Side-chain swaps in a nanobody against a Faecalicoccus nucleotidyltransferase family protein

The target, a nucleotidyltransferase family protein from Faecalicoccus: MNKSKQIYTLDEIKQIASSVFSQYPTIQSAYLFGSYARCEATPNSDLDFLIQLVDDEFITLKKSFIVDVDLEDAFHKQVDVLTNRDLLKLRSKNIEREMILIYESLSDE

The starting nanobody: QVQLVESGGGLVQAGGSLRLSCVVSGSDFDENSYGWYRQAPGKQRELVAAILEDGTTFYVDSVKGRFTISKDNAKKTVYLQMNSLKPEDTADYFCNLRRGPFSSNSVWGQGTQVTVSS

The predicted pose of the binder on its target:
Amino acid sequence: MNKSKQIYTLDEIKQIASSVFSQYPTIQSAYLFGSYARCEATPNSDLDFLIQLVDDEFITLKKSFIVDVDLEDAFHKQVDVLTNRDLLKLRSKNIEREMILIYESLSDE
Amino acid sequence: QVQLVESGGGLVQAGGSLRLSCVVSGSDFDENSYGWYRQAPGKQRELVAAILEDGTTFYVDSVKGRFTISKDNAKKTVYLQMNSLKPEDTADYFCNLRRGPFSSNSVWGQGTQVTVSS
Repeated sequence: MNKSKQIYTLDEIKQIASSVFSQYPTIQSAYLFGSYARCEATPNSDLDFLIQLVDDEFITLKKSFIVDVDLEDAFHKQVDVLTNRDLLKLRSKNIEREMILIYESLSDE
Repeated sequence: QVQLVESGGGLVQAGGSLRLSCVVSGSDFDENSYGWYRQAPGKQRELVAAILEDGTTFYVDSVKGRFTISKDNAKKTVYLQMNSLKPEDTADYFCNLRRGPFSSNSVWGQGTQVTVSS
């Protein structure tokens, strides 16, 4: 997979990521974290997302294995996608402090 | 350095079987999750099956009942047993390793071609 050296803006991230996340009704919302959220991104920086899911562990695992690949294809960058369950296991408070809401499913569903 | 080497692909008639192997080196085999993905020409990669570090498995609907993912910790090998093969299963098959929750620790193999003739 060819990796882009582009440093995306927040607006570009929101637009591209929303086109992927909206394909998955079980994704309630998504947040950006990491170097992009801290405004420290470089051409080699990964994109880091936290997704909030509506339901159970099996669907979470399936979406994690699929959503990562879709995002990498869309951004041409390495992407990390965490779920609520992953965040709890890591017990990292830095992600919660820095994360920026970038996607929220339509409220009329 | 972590490496994944797939083998076992080839040409098979519809209804036949193949067993793919993914040999893993340079990693603590038991601590990783593994997935088999496939990509047909002109299509996006799609997940086929995954196996977690604790042995939990899952499959996409199109292969349920026909494909089985498994692993052998002693041989550091992940398997995909493919039975009742159909022409639509024709694709390059890729092994993927994930270490922990970050995909930045993920590793891909170079793939093995499976062709199912009608």

The site combines a helical face, bearing target Leu61, Phe65 and Val69, with a strand around target Asp80. Initially, the binder's framework and CDR2 loop cover the helix, while its CDR3 loop reaches the strand. Numbering is sequential along each chain and follows no antibody scheme. All structures and outcomes here are computed predictions that have not been verified by measurement.

The first candidate combines F58I and P101G, and there is reason to expect weaker binding than in the starting design. Binder Phe58 lies against target Phe58, Leu61, Lys62 and Phe65, and binder Pro101 against target Leu82, Asp86 and Leu90. Glycine may loosen CDR3, but the candidate cannot be placed reliably and neither swap is isolated.

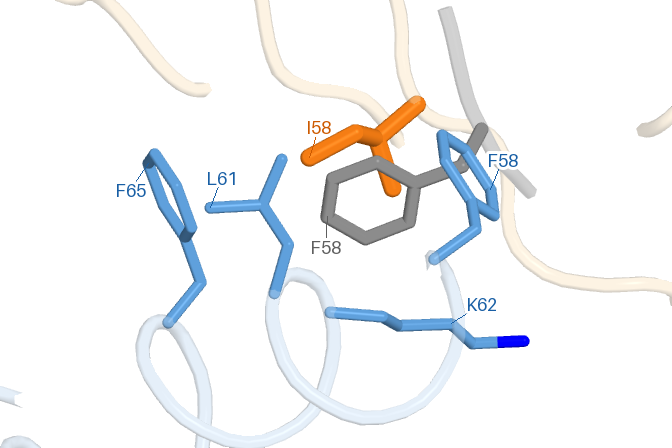
F58I with target Phe58, Leu61, Lys62 and Phe65, showing the old side chain in gray, the new in orange and target residues in blue. Throughout, dashed lines are the polar contacts of just the one model drawn; some don't hold up in repeat predictions, and the text doesn't count them.

Y34N, Y59F and S104Y together seem to hurt predicted binding. Binder Tyr34 and Tyr59 only graze target Phe65 and Lys62, respectively, while the backbone of binder Ser104 hydrogen-bonds to target Gln78 and Asp80. Tyrosine might crowd the strand, although there is no dependable model of the new complex to confirm this.

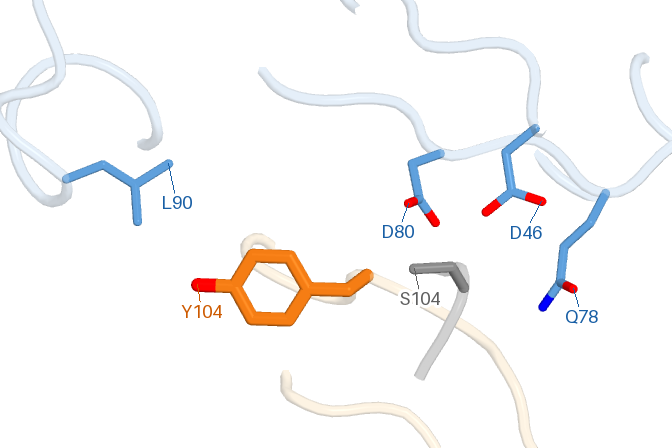
S104Y with target Asp46, Gln78, Asp80 and Leu90.

When S33D is introduced alone, the complex is predicted to be weaker. Binder Ser33, in CDR1, sits at the edge of target Phe65. The new binding geometry is uncertain, but an unpaired charge beside that ring could be costly.

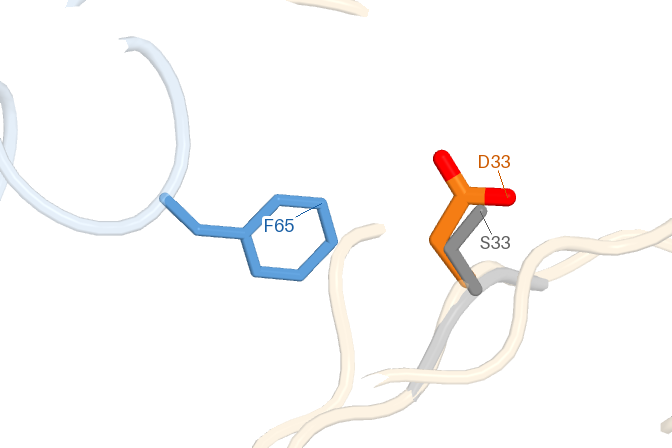
S33D with target Phe65, the variant laid onto the earlier design's pose.

With F102W and S104N applied, computed binding stays about the same. Binder Phe102 nestles against target Phe33, Leu82 and Leu90, whereas tryptophan merely brushes target Asp80 and Leu82. Binder Asn104 keeps the backbone hydrogen bonds and adds contact with target Asp80, but binder Ser103 loses its bond to target Gln78. Gains and losses may cancel, and the starting design remains the running best.

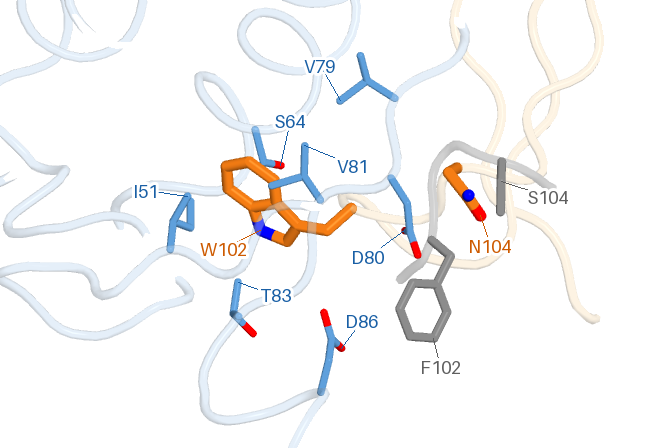
F102W and S104N with target Ser64, Val79, Asp80 and Val81 among others, the old binder laid onto the new pose.

There is reason to expect that E53D with G100I makes binding stronger. Neither acid at binder position 53 holds a lasting contact, nor does Gly100, but Ile100 rests on target Ser64 and Phe65. This added nonpolar cover is a plausible, though not isolated, cause. Binder Arg98 switches its salt bridge from target Asp68 to Glu72, binder Ser103 bonds to target Asp68, and binder Pro101 leaves target Leu82 and Leu90. Both swaps are carried forward.

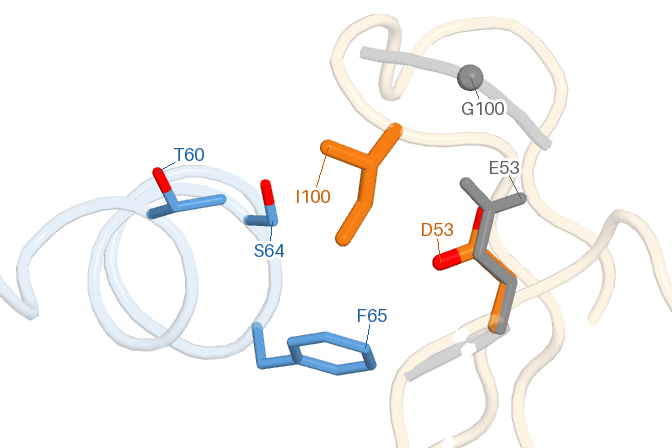
G100I and E53D with target Thr60, Ser64 and Phe65, the old binder laid onto the new pose.

S33D, Y59D and N105L together seem to help predicted binding, and all enter the running best. The binder shifts, and its Asp33 keeps serine's contact with target Phe65 while forming a salt bridge to target Arg85. Binder Asp59 makes a backbone hydrogen bond to target Lys62 that tyrosine lacked, and position 105 still skims target Gln78.

In the shifted complex, binder Asp53 pairs with target Arg85 and Lys89, and binder Leu52 moves from target Leu61 to Arg85. Binder Tyr37 loses its packing against target Phe65, and binder Arg98 its bridge to target Glu72. A positive partner within reach may explain why Asp33 is accommodated here although it set back the starting design.

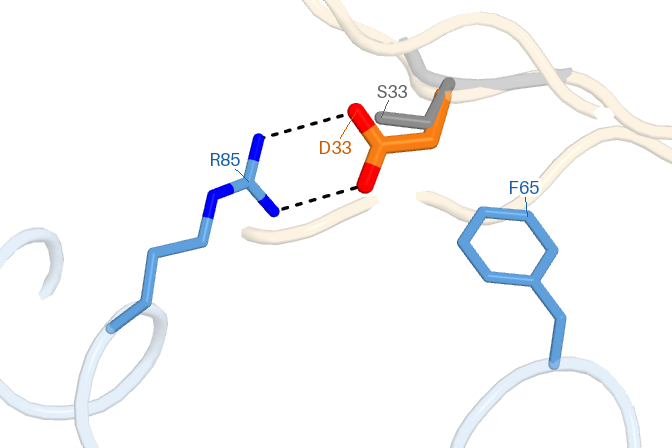
S33D with target Phe65 and Arg85, the old binder laid onto the new pose.

When G35Y, F58Q and R98K are introduced, the modelled complex is far weaker, with no trustworthy geometry. All three original residues border target Phe65, Gly35 only lightly. Binder Arg98 also bridges to target Asp68 and hydrogen-bonds to target Ser64 and the backbone of Val81. Lysine probably cannot reproduce that network, glutamine is less hydrophobic than phenylalanine, and tyrosine may not fit, but their shares are unresolved.

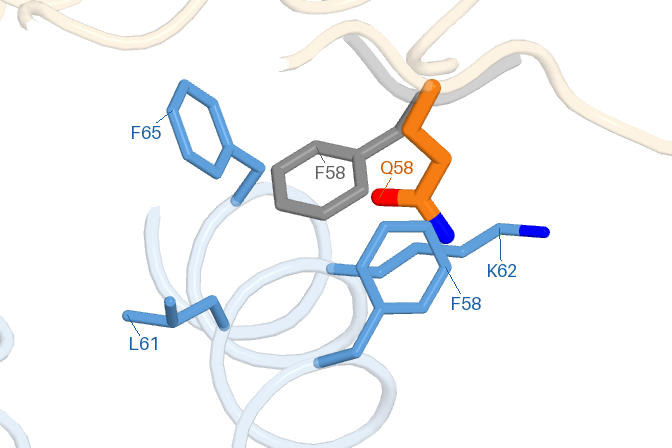
F58Q with target Phe58, Leu61, Lys62 and Phe65, the variant laid onto the earlier design's pose.

With V107D applied, binding is expected to weaken greatly. Binder Val107 has only marginal contact with target Gln78, and the candidate finds no convincing placement, so the contacts do not explain the loss. Valine may instead support the base of CDR3.

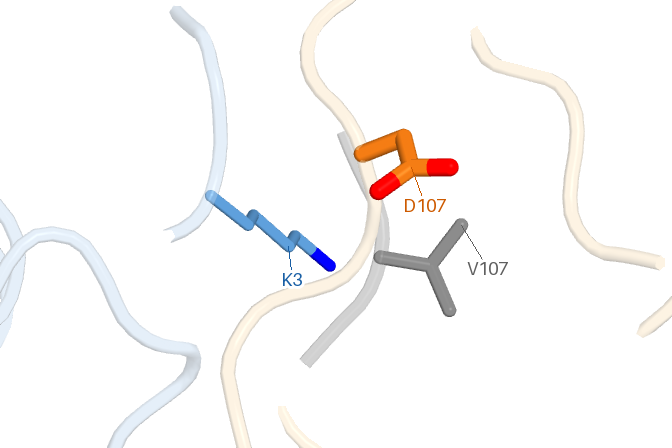
V107D with target Lys3.

For S103G with S104G, there is reason to expect stronger binding. In the running best, binder Ser103 has no stable partner and Ser104 only grazes target Asp46 and Asp80. Both glycines lightly meet target Asp80 and Leu82, and Gly103 also reaches target Leu90. Binder Arg98 loses its bridge to target Asp68, and binder Ser106 its packing against target Gln78. These contacts do not account for the gain, though glycine may let the loop turn with less strain. Both swaps are kept.

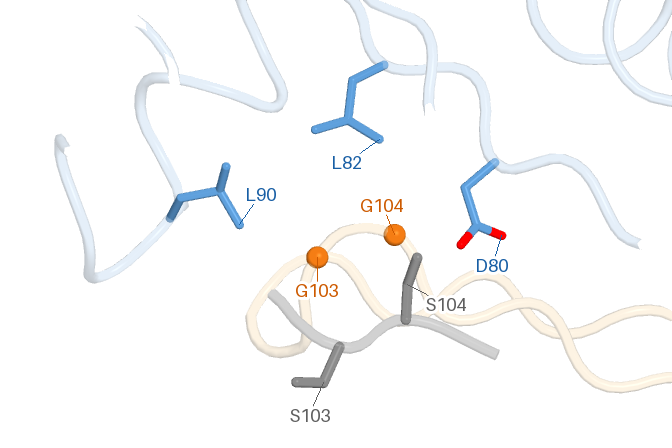
S104G and S103G with target Asp80, Leu82 and Leu90.

L52E with D53Y seems to hurt predicted binding severely, leaving the binder's position uncertain. Binder Leu52 covers target Phe65, and binder Asp53 pairs with target Arg85 and Lys89. The swaps put a charge beside the ring and remove one from the basic patch, and either mismatch could contribute.

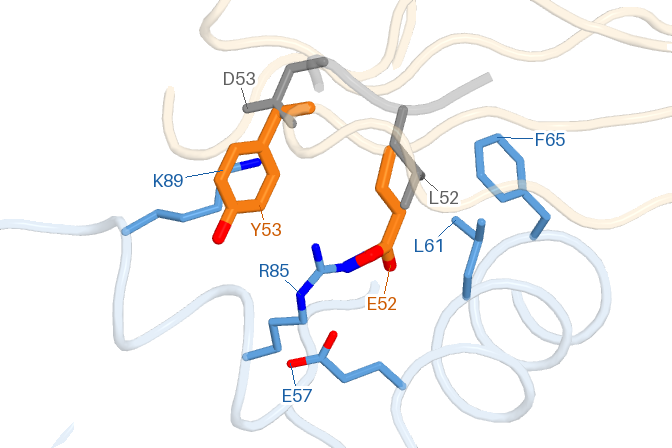
L52E and D53Y with target Glu57, Leu61, Phe65, Arg85 and Lys89.

When F58I is introduced alone, the complex is predicted to be about as tight as before. Isoleucine meets the same target residues as phenylalanine, while binder Arg98 regains target Asp68 and bonds to the backbone of target Ser64. An aliphatic side chain apparently suffices here, which casts suspicion on P101G in the first candidate, although the background differs. The running best keeps Phe58.

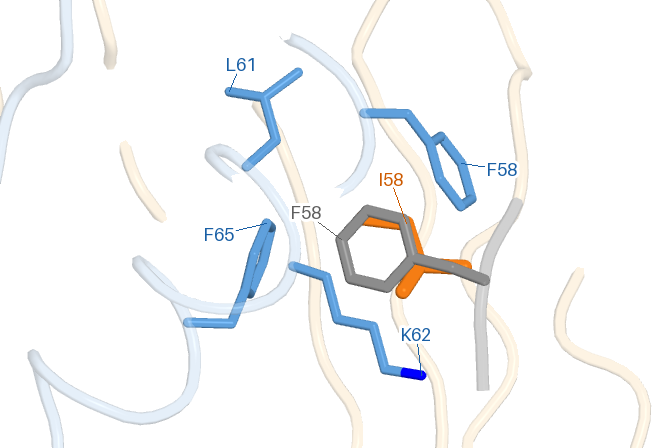
F58I with target Phe58, Leu61, Lys62 and Phe65.

Once Y34W, G35L and F58W are applied, binding is expected to weaken sharply. Binder position 34 loses its faint contact with target Phe65, Leu35 presses on that ring where glycine hardly reached it, and Trp58 gives up target Leu61. Binder Gln44 gains a hydrogen bond to target Asp73, but binder Arg98 and Trp108 lose target Ser64 and Val69, respectively. The combined bulk may keep the helix from seating properly.

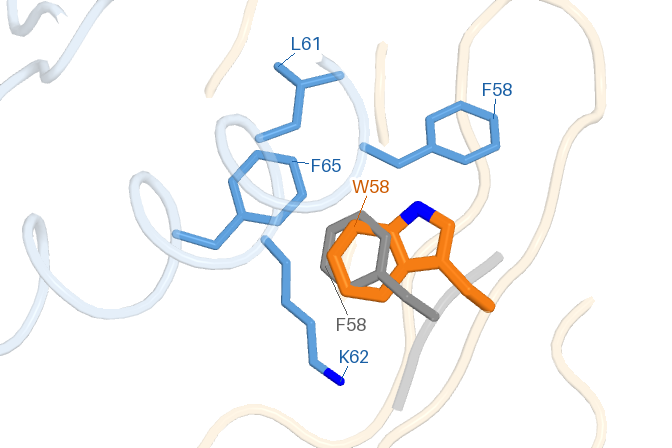
F58W with target Phe58, Leu61, Lys62 and Phe65.

There is reason to expect that L105A strengthens binding, and it joins the running best. Binder Leu105 only brushes target Gln78 and Asp80, and alanine retains a light contact with the latter. The salt bridge from binder Arg98 to target Asp68 returns. Leucine probably offers little on this polar surface, and trimming it may let CDR3 settle.

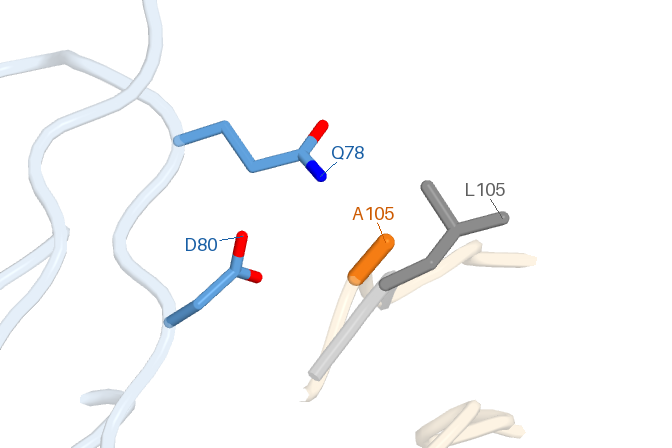
L105A with target Gln78 and Asp80.

E31Q with G103V appears to reduce predicted affinity. Binder Glu31 forms a salt bridge with target Arg91, and binder Gly103 skims target Phe33, Asp80, Leu82 and Leu90. Neither replacement keeps a persistent contact, although binder Ala105 gains a backbone hydrogen bond to target Asp80. The lost charge, a stiffer turn or both could be responsible.

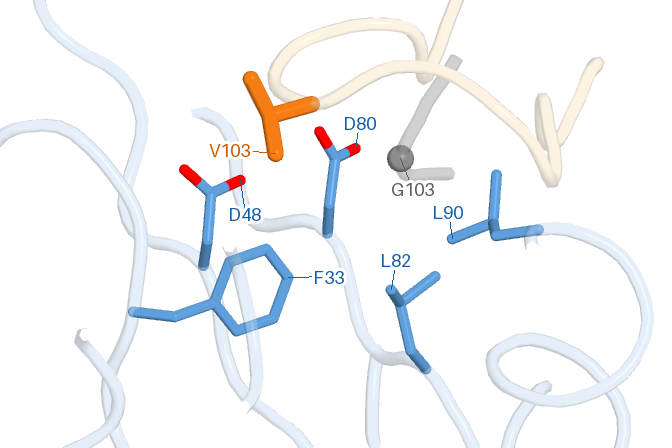
G103V with target Phe33, Asp48, Asp80, Leu82 and Leu90.

When A50F and P101L are introduced, the modelled complex is weaker. Binder Ala50 meets only target Phe65, and phenylalanine adds target Phe58 and Lys62. It may displace its neighbours, since binder Phe58 loses target Leu61 and Phe65, and binder Asp59 loses target Lys62. Binder Pro101 lies against target Arg91 with a hydrogen bond between their backbones, whereas leucine makes only glancing contact with target Leu90 and Arg91.

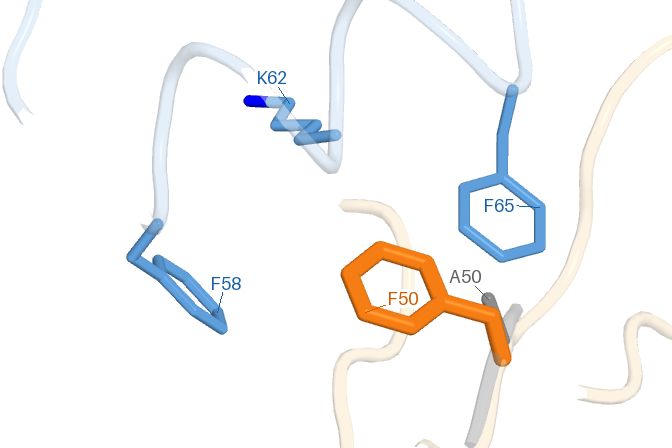
A50F with target Phe58, Lys62 and Phe65.

With D33I applied, binding is expected to weaken greatly, and no reliable complex emerges. Binder Asp33 pairs with target Arg85 while lying close to the negative charge of target Asp86. Isoleucine removes both the attraction and the repulsion, so the salt bridge appears to matter more in this arrangement, though the branched side chain may also fit poorly.

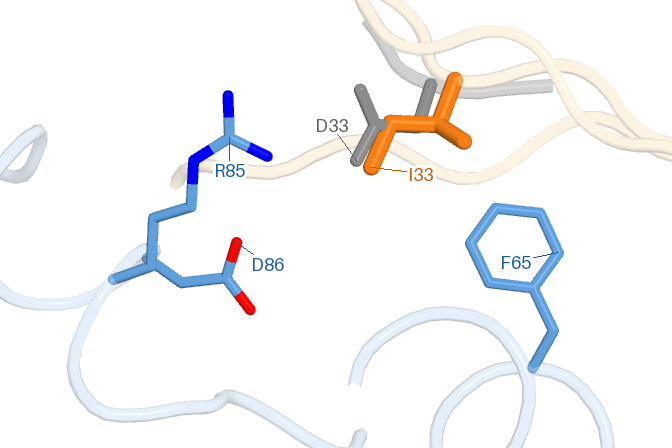
D33I with target Phe65, Arg85 and Asp86.

The overall best design is the one completed by L105A. Relative to the start, it carries S33D, E53D, Y59D, G100I, S103G, S104G and N105A. It is predicted to bind far better, and its interface is modelled with confidence.

Its sequence: QVQLVESGGGLVQAGGSLRLSCVVSGSDFDENDYGWYRQAPGKQRELVAAILDDGTTFDVDSVKGRFTISKDNAKKTVYLQMNSLKPEDTADYFCNLRRIPFGGASVWGQGTQVTVSS

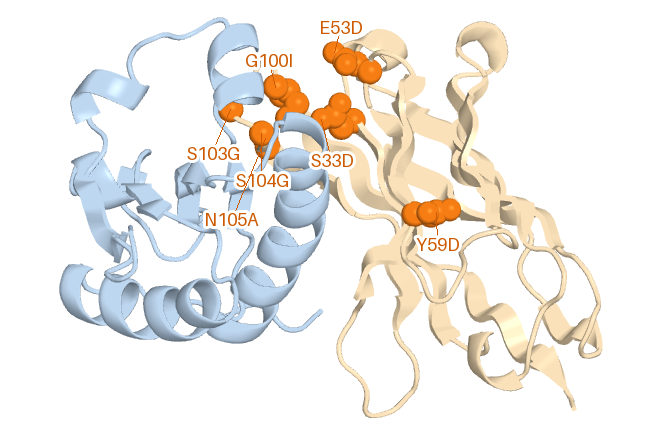
The whole final complex, with the target in pale blue, the binder in pale orange and side chains that differ from the start as orange spheres.

The predictions favor a close hydrophobic fit around target Phe65, supplied by binder Tyr37, Leu47, Ala50, Leu52 and either phenylalanine or isoleucine at position 58, with binder Trp108 against target Met1 and Val69. Around this core they favor complementary charges. Binder Arg45 pairs with target Glu72 and Asp73, and binder Arg98 with target Asp68, while binder acids at 31, 33 and 53 meet the basic patch of target Arg85, Lys89 and Arg91.

In CDR3, the favored design has Ile100, now against target Asp86 and Lys89, and Pro101 against target Arg91. Small residues follow at binder positions 103 to 105, and the backbone of binder Ser106 bonds to target Gln78 and Asp80. The predictions argue against aspartate at binder position 107 and against replacing Asp33 with isoleucine once its salt bridge has formed. Less certainly, because those swaps came in groups, they discourage extra bulk at binder positions 35 and 50, polar residues at 52 and 58, and the loss of Arg98, Pro101 or the acids at 31 and 53.